Variants of a minibinder against 2-oxoacid oxidoreductase (ferredoxin)

The target is 2-oxoacid oxidoreductase (ferredoxin): MKLLLLGNEAIAYGALSSGVALATAYPGTPSTEILETLIEFKDRVVHWASNEKVAFELAYGAALAGARALTAMKHVGLNVAADPLHSAAYTGVEGGFIIVTADDPWMHSSQNEQDTRWYGLQAYVPVLEPSDPSEAYRYVKLGFDMSEKFKHPFMLRTVTRVSHVRAPVEVEPPAPRSGAVSREILRGLI

The starting minibinder is: MFDKENYRFLEEGSFKIKDDKYVYAFLGYDKKRKRRFIQVKIVDINNPKDIEAYKEFAKEVEKLKQ

Co-folded model of the target and the binder:
Amino acid sequence: MKLLLLGNEAIAYGALSSGVALATAYPGTPSTEILETLIEFKDRVVHWASNEKVAFELAYGAALAGARALTAMKHVGLNVAADPLHSAAYTGVEGGFIIVTADDPWMHSSQNEQDTRWYGLQAYVPVLEPSDPSEAYRYVKLGFDMSEKFKHPFMLRTVTRVSHVRAPVEVEPPAPRSGAVSREILRGLI
Amino acid sequence: MFDKENYRFLEEGSFKIKDDKYVYAFLGYDKKRKRRFIQVKIVDINNPKDIEAYKEFAKEVEKLKQ
């Protein structure tokens, strides 16, 4: 099925086609389109957390339990989530875990690019950088498959020229969610 | 590039991206830093430079398996 999608909407559809079970973000992040797109699919858990660290830790906990999980934040949110990012890279995960970072609209794109790549290299987390919405869709799917295969988090970096560009994207149907997100995981991390 | 004194092989895989583009990925262990790491090569099988880079990388990974 071909849809006309923004890059952030393409990320959401890629996660749906990958069987994402939990998606988290901090309220007020520029990644709202991702979670707003996902929330229309009632069989997925979508949660806005009190800060980037909590959002990260919820998705990380779900991935440790074997679910496919995604957390989205703007670039500067990695400073708040730096410790749990390092922990996820050190321990690994059981399900697929994708960390989406988005450019801050008030910062230079080169600065955002350098800082995100630095966090990825420092924590030994691979960074996928799509060049258009169709590639954003494919790289989310690739990232989930690789993350689950290697039991290791993957980062997907989106920039304004991709996240805010609308283009035709060939999408697969939503897959059944991968793994359960139990009340015990949510209670323990919230 | 990867020697057995400093690095250990854990896992590898290949994944199709689209058409003639693939990802080869290797999960290793850095003994000095005591952490896991992933190295990735995106390969367009119609690009000779990509094929050559992949072959050299895969050869280095094979040394860790022995």

All structures and binding outcomes described here come from computation, and none has been measured.

1. With the starting minibinder as the parent, what does R36Q in its third strand do? The predicted effect is strongly negative. The parent's Arg36 hydrogen-bonds to the backbone of target Thr91, Phe150 and Lys151. Glutamine is shorter and uncharged, so it may be unable to hold these groups, although the design yields no reliable pose in which to check.

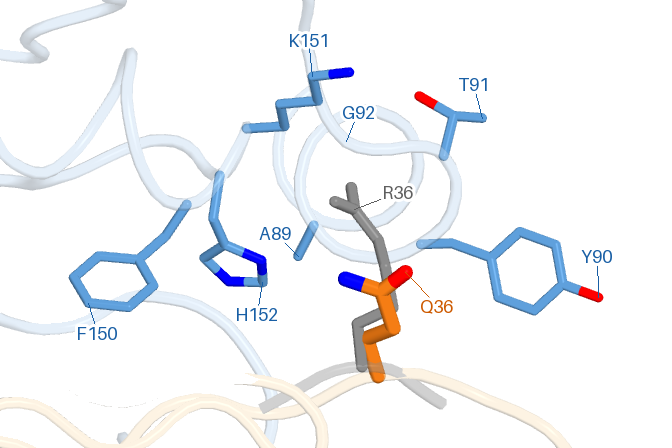
R36Q near target Thr91, Phe150 and Lys151, with the old side chain gray, the new one orange and target residues blue. These views use one predicted model apiece and draw its polar contacts as dashes; a bond that most other predictions lack is treated as absent in the text.

2. How does E11Y, in the first strand, compare with the parent? It is expected to be a much weaker binder. Binder Glu11 lies against target Lys149 and Phe150 and forms a salt bridge with the lysine. The tyrosine design cannot be placed with confidence, but losing that charge pair is a plausible cause.

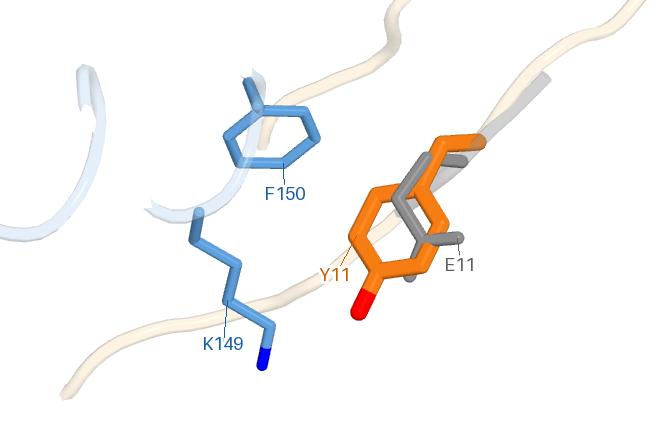
E11Y beside target Lys149 and Phe150.

3. What follows from R35T in the third strand? Weaker binding is predicted. Binder Arg35 rests on target Tyr124 and hydrogen-bonds to the backbone of Gln122. Threonine generally suits strands, yet it is probably too short to do both jobs. Its own contacts remain uncertain.

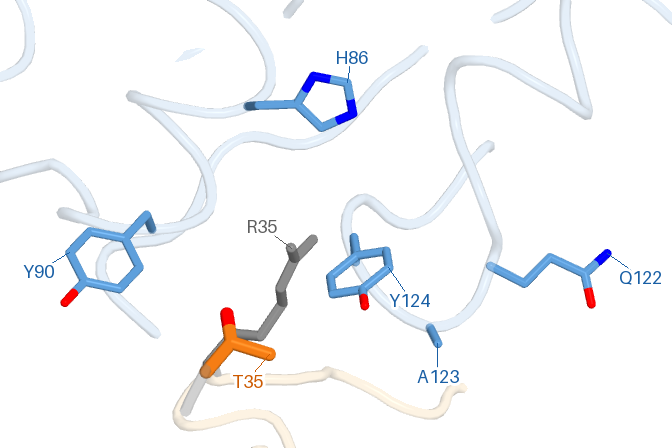
R35T with target Gln122, Ala123 and Tyr124.

4. What happens when A25S/I38K alters the second and third strands together? The predicted effect is large and negative. In the parent, Ala25 touches target Phe150, while Ile38 nestles among target Pro126, Phe150, His152 and Phe154. Polar groups likely suit this mostly nonpolar patch poorly, but no dependable pose emerges, and neither edit can be blamed alone.

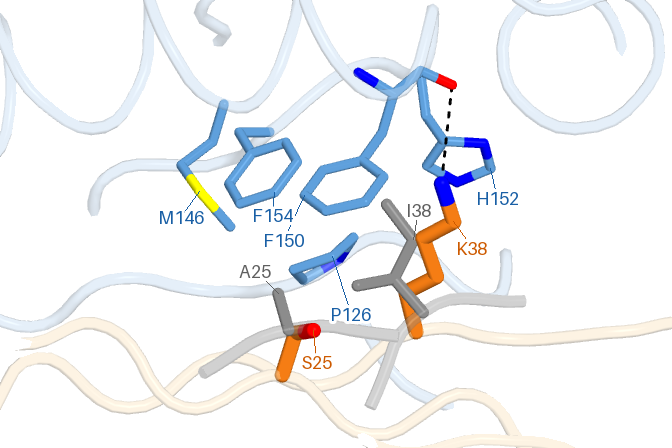
A25S/I38K among target Pro126, Phe150, His152 and Phe154.

5. Does L27F in the second strand help or hurt? This design is expected to bind far more weakly. Binder Leu27 leans on target Phe150. Aromatic rings can pair well, but only with room and a suitable angle, and a rigid phenylalanine may find neither here. With the new complex unresolved, that remains an inference.

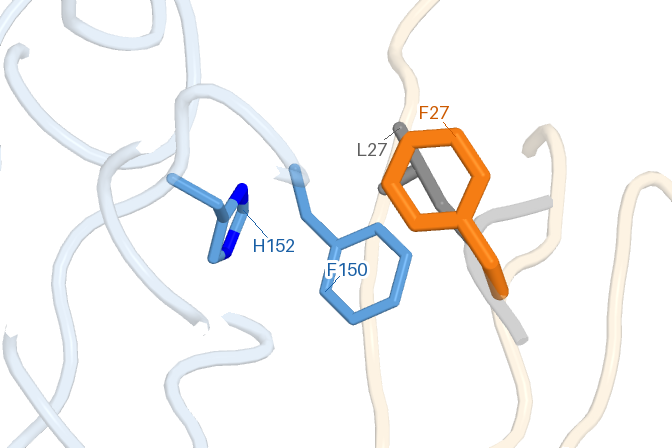
L27F next to target Phe150 and His152.

6. How does the third strand take R36P? The predicted effect is negative. Proline cannot supply the hydrogen bonds that binder Arg36 donates to the target backbone, and it tends to disrupt strands. No trustworthy pose is available, and the contacts do not explain why it costs less than glutamine.

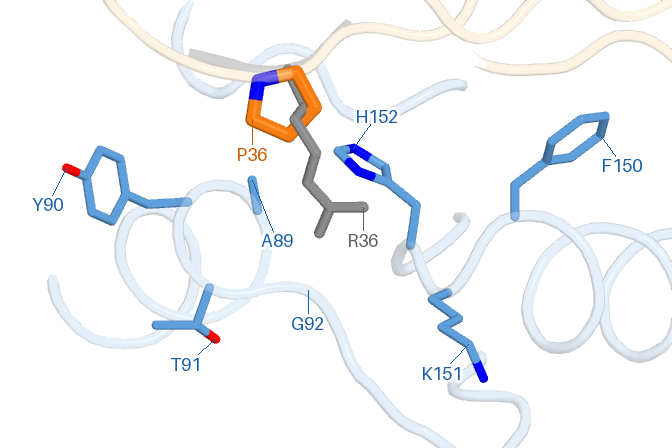
R36P near target Thr91, Phe150 and Lys151.

7. What comes of D30A in the second strand? A weaker binder is expected. Binder Asp30 only grazes target Tyr124, and the alanine design has no well-defined placement, so the contacts offer little explanation. Even a residue with so light a touch may matter.

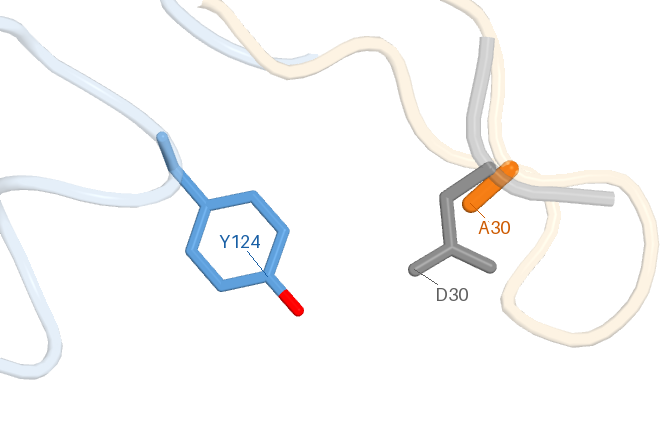
D30A beside target Tyr124.

8. Where does F15W, in the first strand, leave the design? It is expected to be a much stronger binder, and it becomes the parent. Binder Phe15 lies across target Leu142, Asp145, Met146, Lys149 and Phe150. Trp15 keeps all of these except Asp145, while binder Val23 loses contact with Met146. The broader ring may cover the nonpolar face of this target helix more snugly, even without gaining partners.

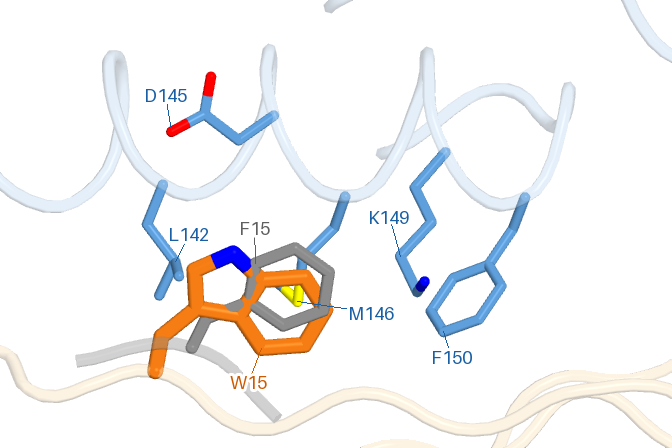
F15W against target Leu142, Asp145, Met146, Lys149 and Phe150.

9. With Trp15 in place, what does R36M do? The predicted effect is sharply negative. In this parent, Arg36 hydrogen-bonds to target His152 and to the backbone of Ala89 and Lys151. Methionine is long and flexible but lacks both charge and side-chain donors. Its placement is uncertain, though the outcome suggests that length alone is insufficient.

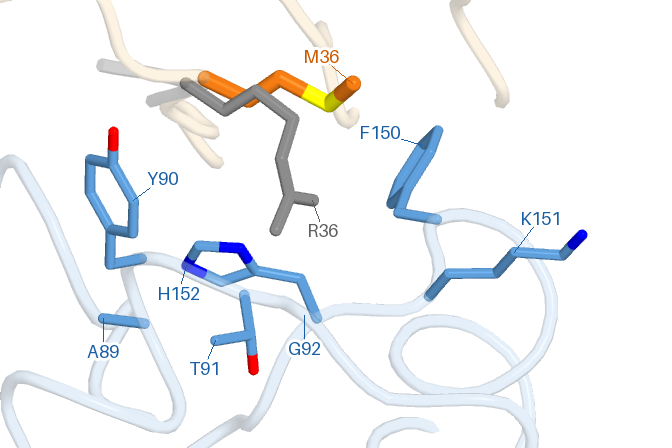
R36M laid onto the parent's pose, near target Ala89, Lys151 and His152.

10. How do the adjacent third-strand edits R36E/F37Y fare? Much weaker binding is expected. Glutamate reverses the charge of binder Arg36 and cannot donate its hydrogen bonds, whereas binder Phe37 has no consistent target contact in this parent. The reversal is a reasonable suspect, but the edits are not separated and the design finds no convincing pose.

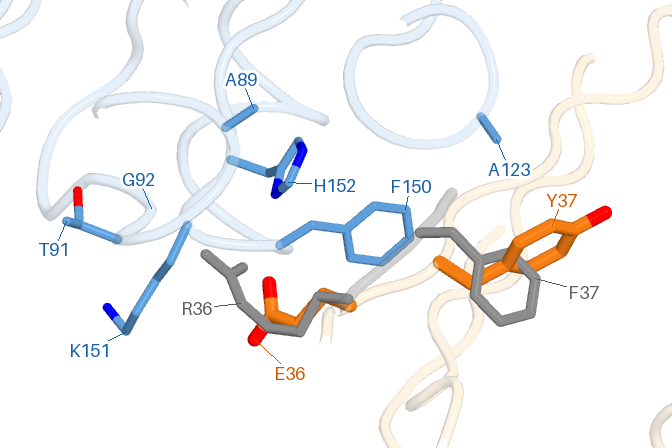
R36E/F37Y with target Ala89, Ala123, Lys151 and His152.

11. What about E11W/R35I, in the first and third strands? The predicted effect is heavily negative. Binder Glu11 pairs with target Lys149, and binder Arg35 now lies along target Tyr90 and Tyr124. The nonpolar replacements give up the charge of one and the reach of the other. Either loss could matter, and the new contacts cannot be assigned reliably.

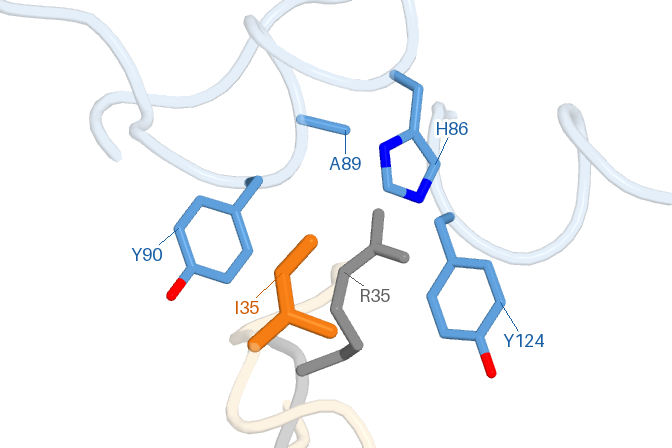
R35I near target Tyr90 and Tyr124.

12. What does L27K bring to the second strand? The predicted effect is positive, so the edit joins F15W in the parent. Like leucine, binder Lys27 rests against target Phe150, but it also hydrogen-bonds to that residue's backbone. A slender, flexible chain with a polar tip may fit where the ring of L27F does not. Meanwhile, binder Arg36 loses its hydrogen bonds to target Lys151 and His152.

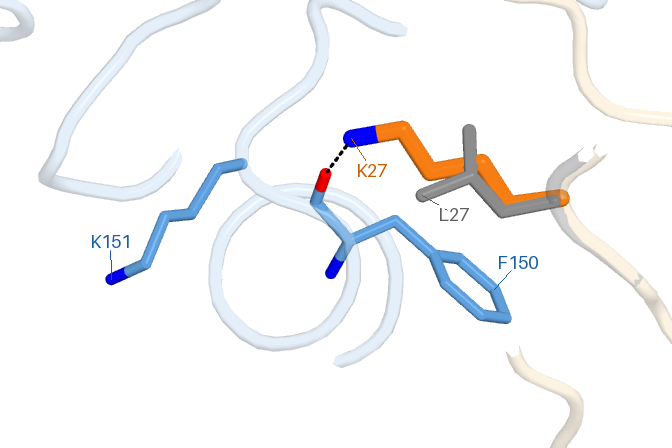
L27K beside target Phe150 and Lys151.

13. How does A25W/R36F, with aromatic rings in the second and third strands, turn out? It is expected to be a far weaker binder. Binder Trp25 reaches target Met146 and Lys149 as well as Phe150, which alanine already touches. Binder Phe36 only brushes target His152, though Arg36 is also loosely engaged in this parent. Despite some new contacts elsewhere, binder Glu11 and Trp15 come away from Phe150, and Lys27 loses its hydrogen bond. Trp25 may crowd its neighbours, but the lost charge at position 36 could also contribute.

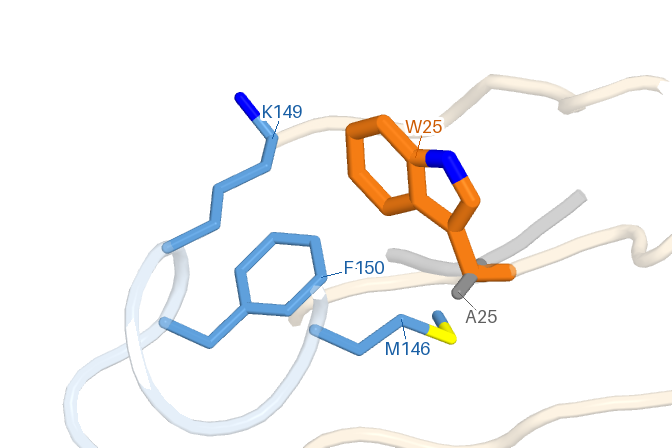
A25W against target Met146, Lys149 and Phe150.

14. What is the result of F37N in the third strand? Predicted binding is about the same, and the parent keeps Phe37. Both phenylalanine and asparagine lie against target Tyr124, which suggests that this contact does not require an aromatic ring.

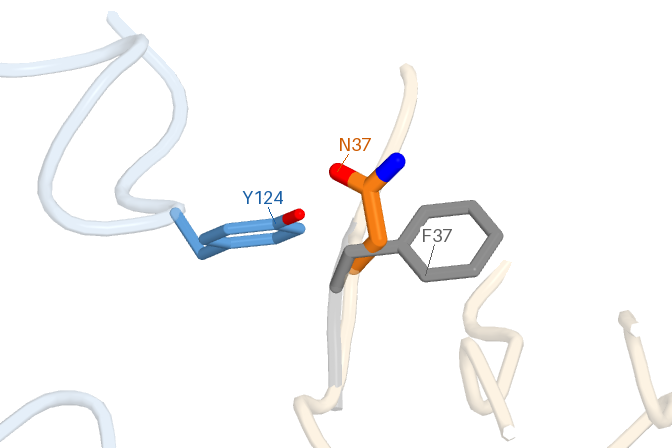
F37N next to target Tyr124.

15. How does V23A/R36K, in the second and third strands, compare? A stronger binder is expected, and both edits pass into the parent. Binder Ala23 retains valine's contact with target Leu142, and binder Lys36, much like the arginine it replaces, only skims target Tyr124 and His152. Binder Ile17 gains a contact with target Tyr139. The smaller alanine may let the sheet settle against the helix while lysine preserves the charge, but neither edit is tested alone.

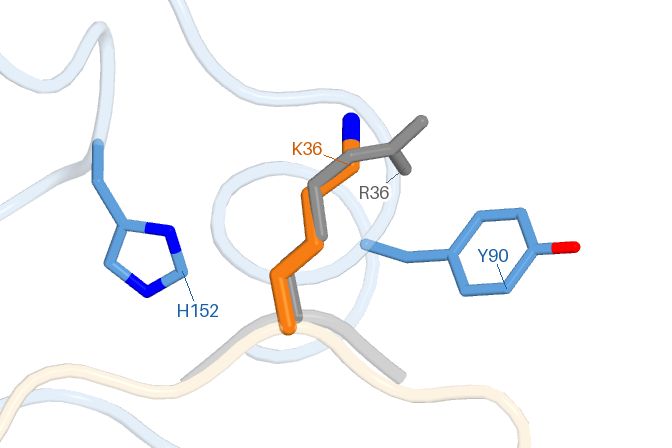
R36K with target Tyr90 and His152.

16. What does G13V/I17Y do in the first strand? The predicted effect is strongly negative. Binder Val13 presses on target Lys149 and Phe150, which glycine hardly reaches, and binder Tyr17 keeps isoleucine's contacts with target Arg138, Tyr139 and Leu142. Binder Asp30 and Val40 gain contacts too, but the salt bridge from binder Lys21 to target Glu135 disappears. Extra bulk from either edit may disturb how the sheet sits, so added contact need not mean a better fit.

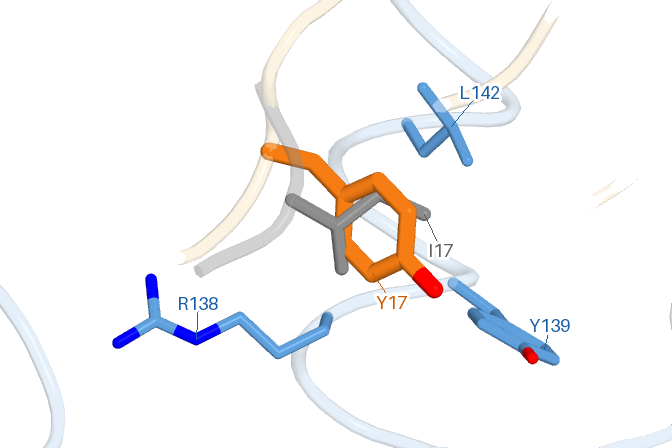
I17Y among target Arg138, Tyr139 and Leu142.

17. What follows from A23R/V40M in the second and third strands? The design is expected to be a much weaker binder. In the parent, Ala23 touches target Leu142 and Val40 touches target Met146. Neither replacement holds a stable contact, the binder shifts, and its Ile17 leaves target Arg138, Tyr139 and Leu142. One or both longer side chains probably fail to fit against the helix.

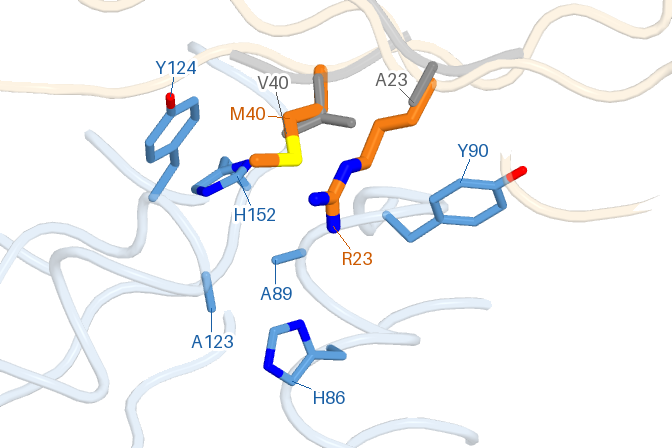
A23R/V40M with the parent laid onto the new pose, showing target His86, Tyr90, Tyr124 and His152.

The best design of the series is design 15, which carries F15W/V23A/L27K/R36K. Its interface is modelled with confidence, and it is expected to be a much stronger binder than the starting design.

Its sequence is: MFDKENYRFLEEGSWKIKDDKYAYAFKGYDKKRKRKFIQVKIVDINNPKDIEAYKEFAKEVEKLKQ

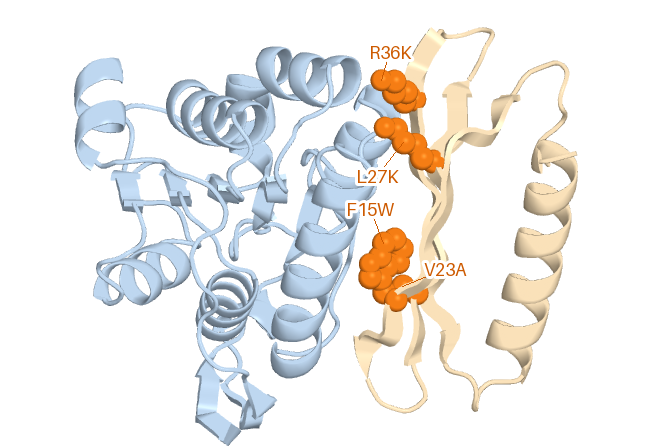
The whole final complex, with the target pale blue, the binder pale orange and the side chains that differ from the start as orange spheres.

For this target, the predictions favor a nonpolar sheet face laid over target Leu142, Met146 and Phe150. Tryptophan is preferred to phenylalanine at binder position 15. Around it, binder Ile17 meets target Tyr139 and Leu142, Val40 meets Met146, and Ile38 fills the patch formed by Pro126, Phe150, His152 and Phe154. Small residues at binder positions 13, 23 and 25 appear to allow a close fit, although that evidence comes from paired edits.

Around this core, the predictions favor particular polar side chains on the binder: glutamate at 11 to pair with target Lys149, lysine at 27 to reach the Phe150 backbone, and lysine at 21 opposite Glu135. They also favor keeping binder Asp30 and Arg35 beside target Tyr124, and a long, positively charged residue at binder position 36. Position 37 accepts either phenylalanine or asparagine. The changes to avoid, by these predictions, are removing those charges, placing a rigid ring at 27, putting polar groups into the nonpolar core, and adding bulk where the sheet already lies close to the target helix.